Tuning a minibinder against a polysaccharide pyruvyl transferase domain

The target is a polysaccharide pyruvyl transferase domain-containing protein from the Klebsiella/Raoultella group.

Target sequence: MYLLSRSQSFYGTSLHGVITAMSFGIPHFCLNEKIDKITSFVKTWSVDPFITPIEVTDIKDMVIQMEKFDNTDLLSAVSRSQAIISASLNKISNML

Starting binder: SDSFGGEEETEEEQAQLEFMLALMKAADPEGTERLFRRAAKRFKGKTRKEIKEIILDALKDEPPSFAELFANVVAKEVFKRQ

All structures here, and all verdicts on whether binding rises, falls or holds, are computed rather than measured.

Q: The binder's E13, in helix 1, makes no lasting contact with the target. What does E13Y do?

A: Predicted binding is about the same, and the starting design remains the running best. The tyrosine finds no steady partner either, which probably explains the indifference.

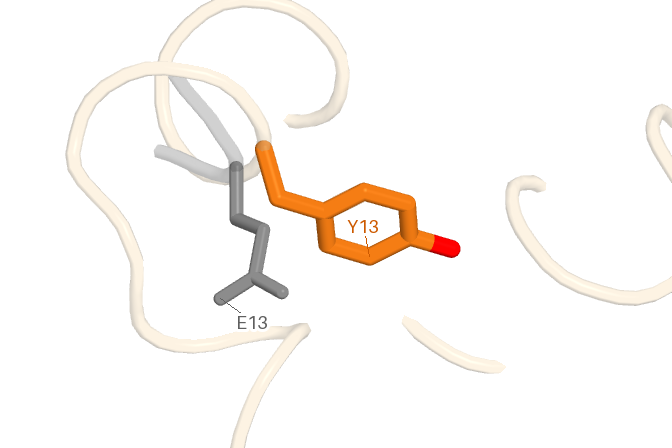
E13Y, with the old binder overlaid on the new pose, the old side chain gray and the new orange; target residues, blue elsewhere, are too distant to draw. Here and below, any dashes link polar atoms that lie close in one sampled model; the description keeps to bonds found in a majority of the models.

Q: Binder L35 in helix 2 touches target L89 and I92, while binder F70 in helix 4 touches target S88 and L89. How does L35Q+F70T fare?

A: Predicted binding is far weaker, and the pair is dropped. No reliable bound arrangement emerges. Polar side chains probably suit this greasy patch poorly, though neither replacement can be blamed alone.

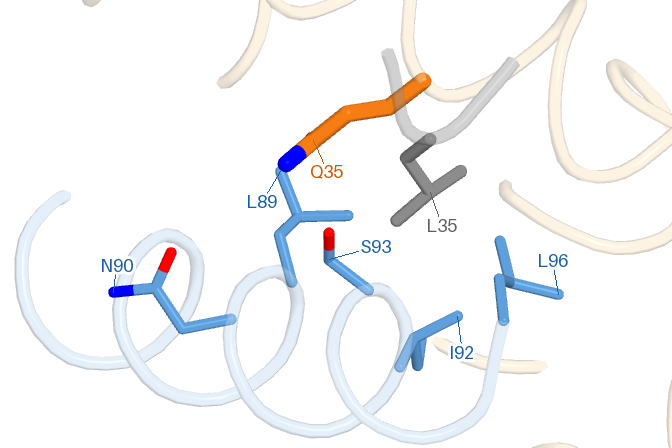
L35Q with target L89, N90, I92, S93 and L96.

Q: Binder L35 rests on target L89 and I92, and binder I54 in helix 3 grazes target M95. What about L35F+I54L?

A: Expected affinity hardly changes, so neither is kept. The phenylalanine also reaches target L96, while the leucine still only brushes M95. Binder R38 loses its hydrogen bond to the target backbone, perhaps offsetting the gain.

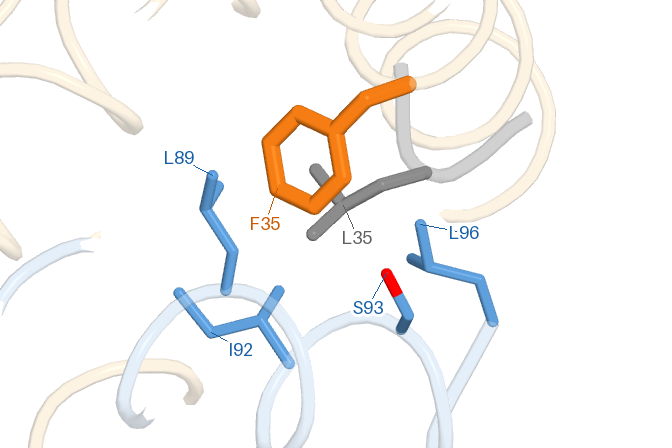
L35F with target L89, I92, S93 and L96.

Q: Binder Q16 in helix 1 leans on target F41, and binder L35 on target L89 and I92. What follows from Q16R+L35V?

A: Modelled binding stays level, and the running best stands. The arginine keeps target F41 and hydrogen-bonds to the backbone of K37, while the valine touches target I92 and S93. The effects may be small or may cancel.

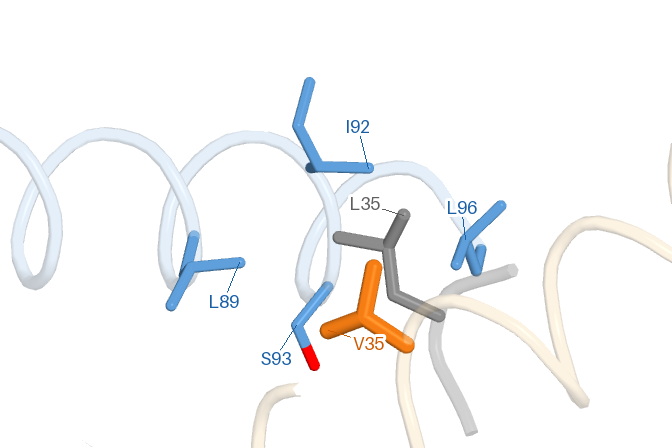
L35V with target L89, I92, S93 and L96.

Q: Binder F19 in helix 1 sits among target I19, M22, F41 and W45, and binder I55 in helix 3 meets target I92. What does F19Y+I55W do?

A: It is expected to hurt and is set aside. The tyrosine keeps the same neighbours and the tryptophan adds target M95 and L96, so the contacts do not explain the loss.

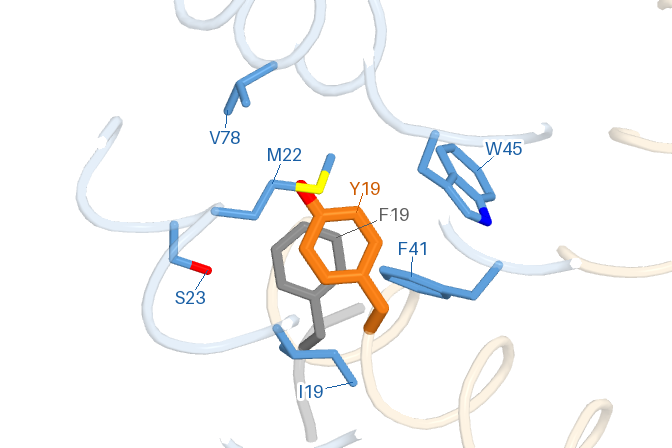
F19Y with target I19, M22, S23, F41, W45 and V78.

Q: Binder A15 in helix 1 touches target L15. How does A15I fare?

A: Predicted binding is stronger, making this the running best. The isoleucine keeps target L15 and extends to K37 and F41. Its branched hydrocarbon likely fills space that alanine leaves open.

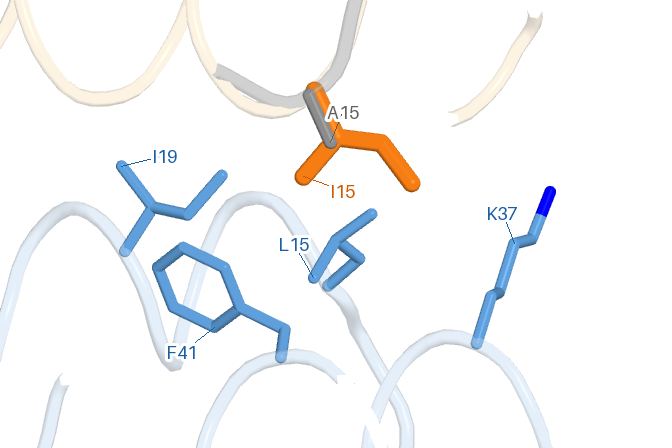
A15I with target L15, I19, K37 and F41, the old binder overlaid on the new pose.

Q: Binder A27 in helix 1 only skims target Q82, I85 and S86. What happens with A27L?

A: This step is expected to reduce affinity sharply and is discarded. The leucine settles against target I85, while binder E18 loses target I19. The extra bulk may not fit the helix's present seating.

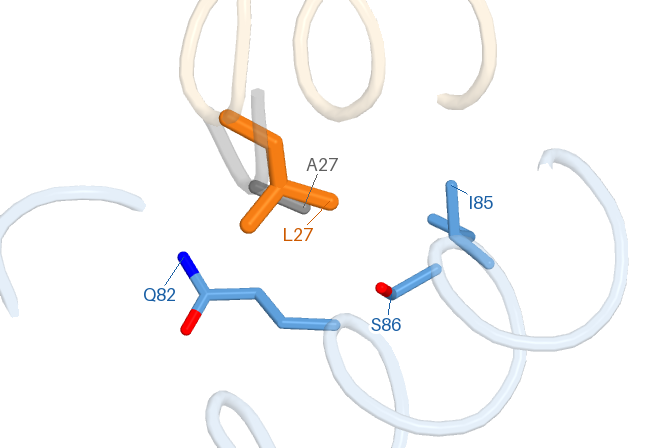
A27L with target Q82, I85 and S86.

Q: In helix 1, binder L17 has no steady target partner, and binder A22 grazes target I19 and S23. What about L17E+A22E?

A: Predicted binding is weaker, so neither is kept. Binder E17 stays free of the target, while binder E22 lies against target I19. A charge beside that hydrocarbon is a plausible cost, though it is not tested alone.

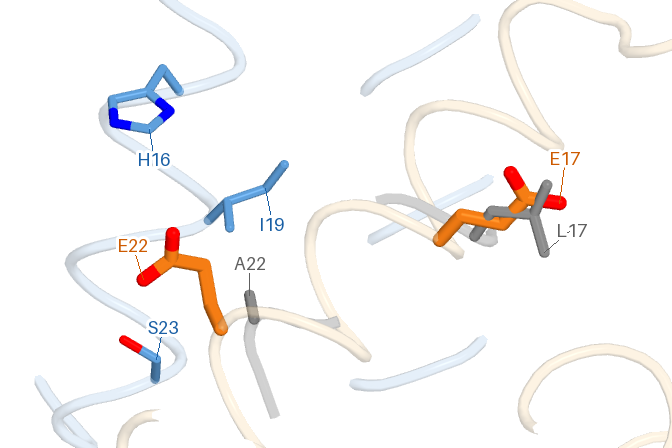
L17E+A22E with target H16, I19 and S23.

Q: Binder I15 touches target L15, K37 and F41, and binder A26, further along helix 1, touches target S23 and F24. What does I15E+A26Q do?

A: The pair is expected to hurt and is dropped. The glutamate shifts to target H16, and the glutamine hydrogen-bonds to target Q82. Binder E11 and E18 lose their polar links to target K37 and H16 respectively, suggesting that the helix is unsettled.

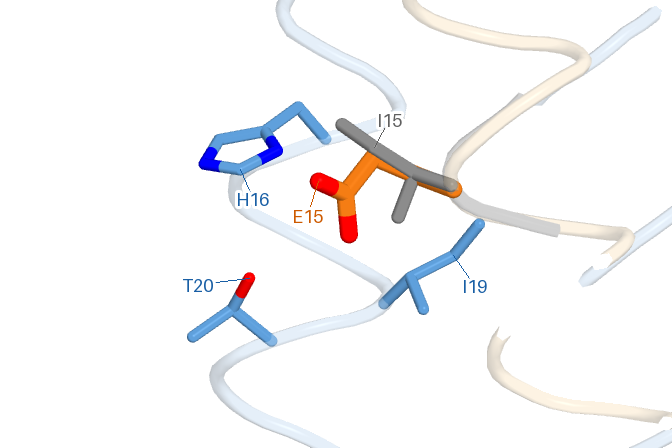
I15E with target H16, I19 and T20, the old binder overlaid on the new pose.

Q: Binder I15 still meets target L15, K37 and F41, and binder A39 in helix 2 meets target L96. How does I15M+A39T fare?

A: Predicted binding is much weaker, and the running best stands. The threonine keeps target L96, but the methionine merely brushes target H16, and binder E11 and E18 again lose their polar links. A flexible chain may not reproduce isoleucine's fit, although A39T could contribute.

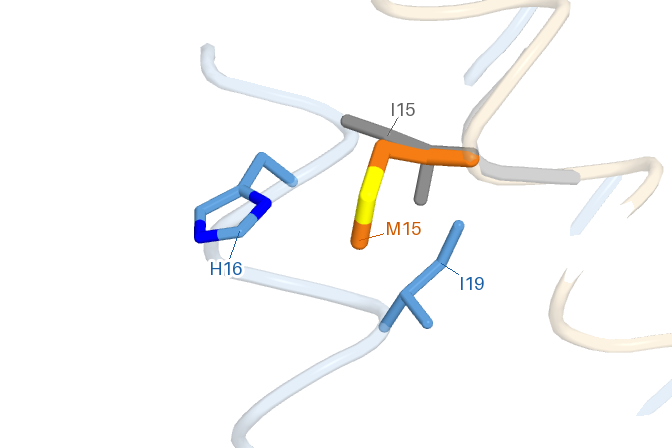
I15M with target H16 and I19, the old binder overlaid on the new pose.

Q: Binder L35 now touches target L89, I92 and S93. What does L35V do alone?

A: It is expected to enhance affinity and joins the running best. The valine keeps target L89 and I92, and binder F70 gains target I85. A smaller side chain may let its neighbours settle closer. The earlier neutral result with valine came with Q16R and without A15I.

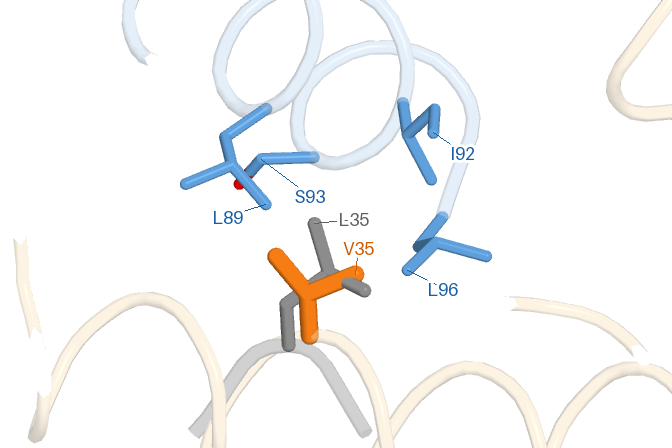
L35V with target L89, I92, S93 and L96.

Q: Binder F19 contacts target I19, M22, F41 and W45, and the binder's loop residue E62 forms a salt bridge with target K91. What about F19Y+E62F?

A: Expected affinity is essentially unchanged, and neither is kept. The tyrosine adds target S23, and the new phenylalanine lies on target I84, A87 and S88. That packing may compensate for the lost salt bridge.

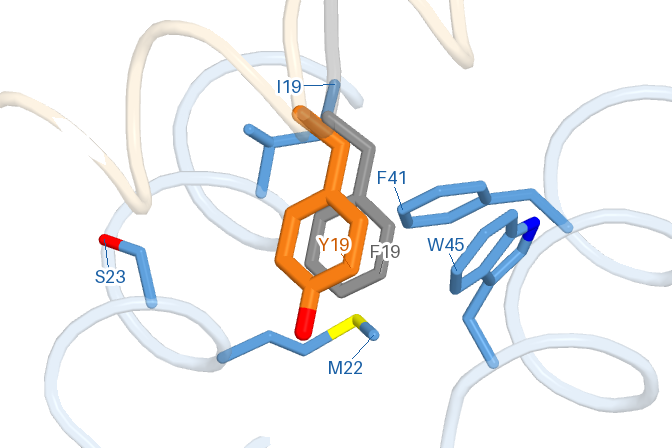
F19Y with target I19, M22, S23, F41 and W45.

Q: Binder F19 remains among target I19, M22, F41 and W45, and binder A27 now touches target Q82. What follows from F19T+A27L?

A: The pair is expected to help, and both are carried forward. The threonine touches target L15 and F41, and the leucine target S23, S81 and Q82. Binder L23 gains target F41 and W45, and binder D28 hydrogen-bonds to target S86. Since A27L alone fared badly earlier, removing the ring may reseat the helix and make room for leucine.

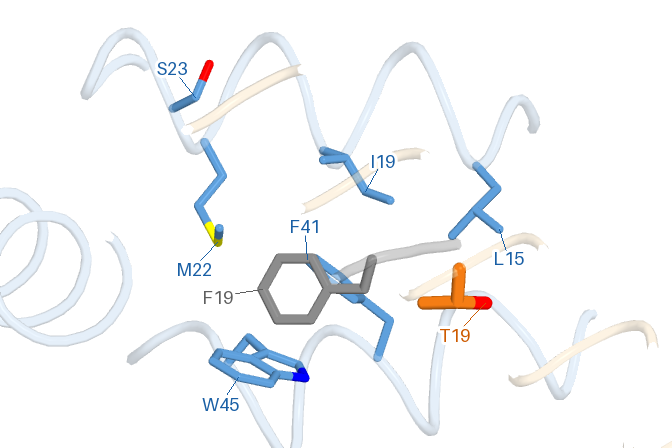
F19T with target L15, I19, M22, S23, F41 and W45.

Q: Binder I15 now touches only target K37, and binder L23 in helix 1 touches target F41 and W45. What does I15A+L23F do?

A: Predicted binding is stronger, and this becomes the running best. The alanine keeps target K37, while the phenylalanine spans target M22, F41, W45, S81 and I85. The ring appears to take over the hydrophobic site vacated by binder F19, and bulk at position 15 may no longer be needed.

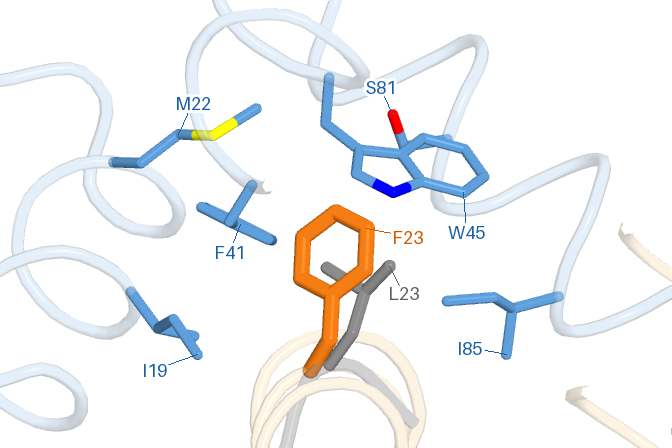
L23F with target I19, M22, F41, W45, S81 and I85.

Q: Binder M20 in helix 1 rests on target W45. How does M20K fare?

A: It is expected to reduce affinity and is not kept. The lysine hardly reaches target W45, and binder F66 loses target W45 and S88. A charged tip probably covers the aromatic ring less well than methionine.

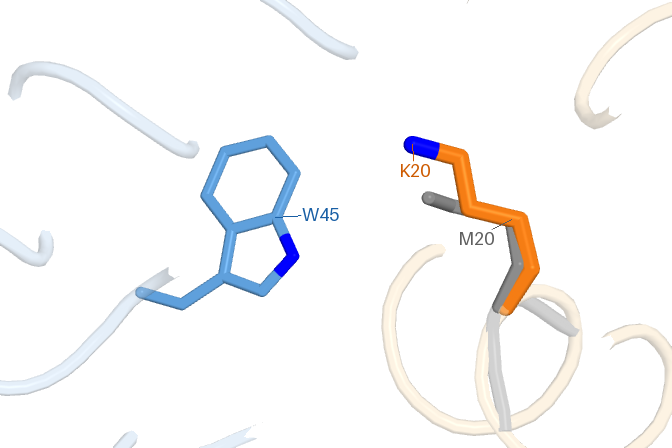
M20K with target W45.

Q: Binder M24 in helix 1 touches target I85, and binder F70 covers target I85, S88, L89 and I92. What about M24E+F70M?

A: Predicted binding is far weaker, so the pair is dropped. The glutamate hydrogen-bonds to target S86 but lies against I85 and L89, and the methionine keeps only target S88 and L89. Buried charge, lost ring coverage or both may be responsible.

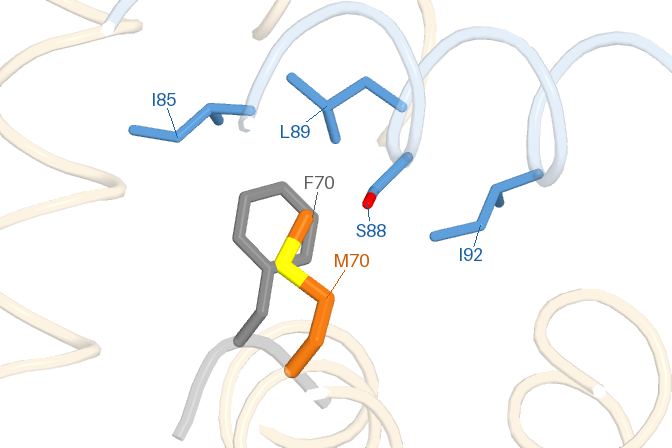
F70M with target I85, S88, L89 and I92.

Q: Binder L27 meets target S23, S81, Q82 and I85, and binder F70 still covers target I85, S88, L89 and I92. What does L27K+F70L do?

A: It is expected to hurt greatly and is discarded. The lysine touches only target S86, and the leucine only target S88. Both give up hydrophobic contact, a likely cause, though their shares cannot be separated.

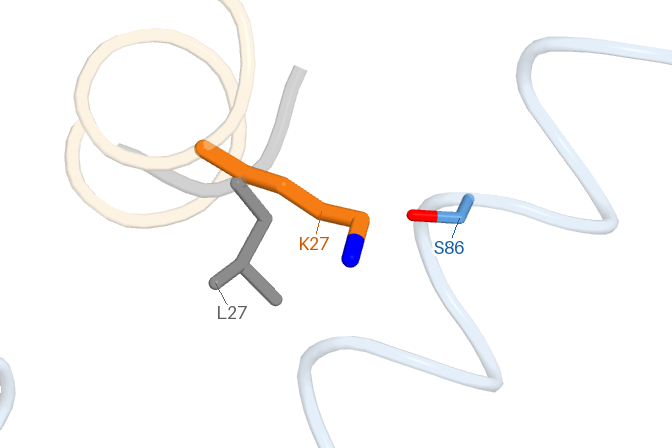
L27K with target S86, the old binder overlaid on the new pose.

The overall best design carries F19T+L23F+A27L+L35V, with position 15 back at alanine. Its predicted binding is far stronger than the starting design's, and its interface is modelled with confidence.

Final binder: SDSFGGEEETEEEQAQLETMLAFMKALDPEGTERVFRRAAKRFKGKTRKEIKEIILDALKDEPPSFAELFANVVAKEVFKRQ

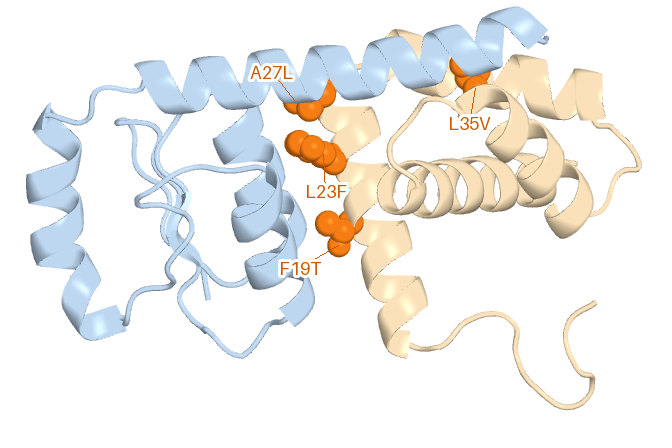
The final complex, with the target pale blue, the binder pale orange and side chains that differ from the start as orange spheres.

The predictions favor broad hydrophobic coverage of this target. In binder helix 1, that means an aromatic F23 against target M22, F41, W45 and I85, methionine at 20 on target W45, and leucine at 27 together with a small residue at 19. Along target I85, L89 and I92, they favor the binder's F70 ring and compact V35. Polar links complete the modelled interface: binder E18 and E62 form salt bridges with target K37 and K91, and binder D28 and R38 hydrogen-bond to target S86 and S93.

The predictions argue against lysine at binder position 20 and, on evidence from paired replacements only, against charges at 22, 24 or 27 and giving up F70. Extra bulk or extra contacts alone do not ensure a predicted gain, since the preferred size at positions 15 and 27 appears to depend on the rest of the helix.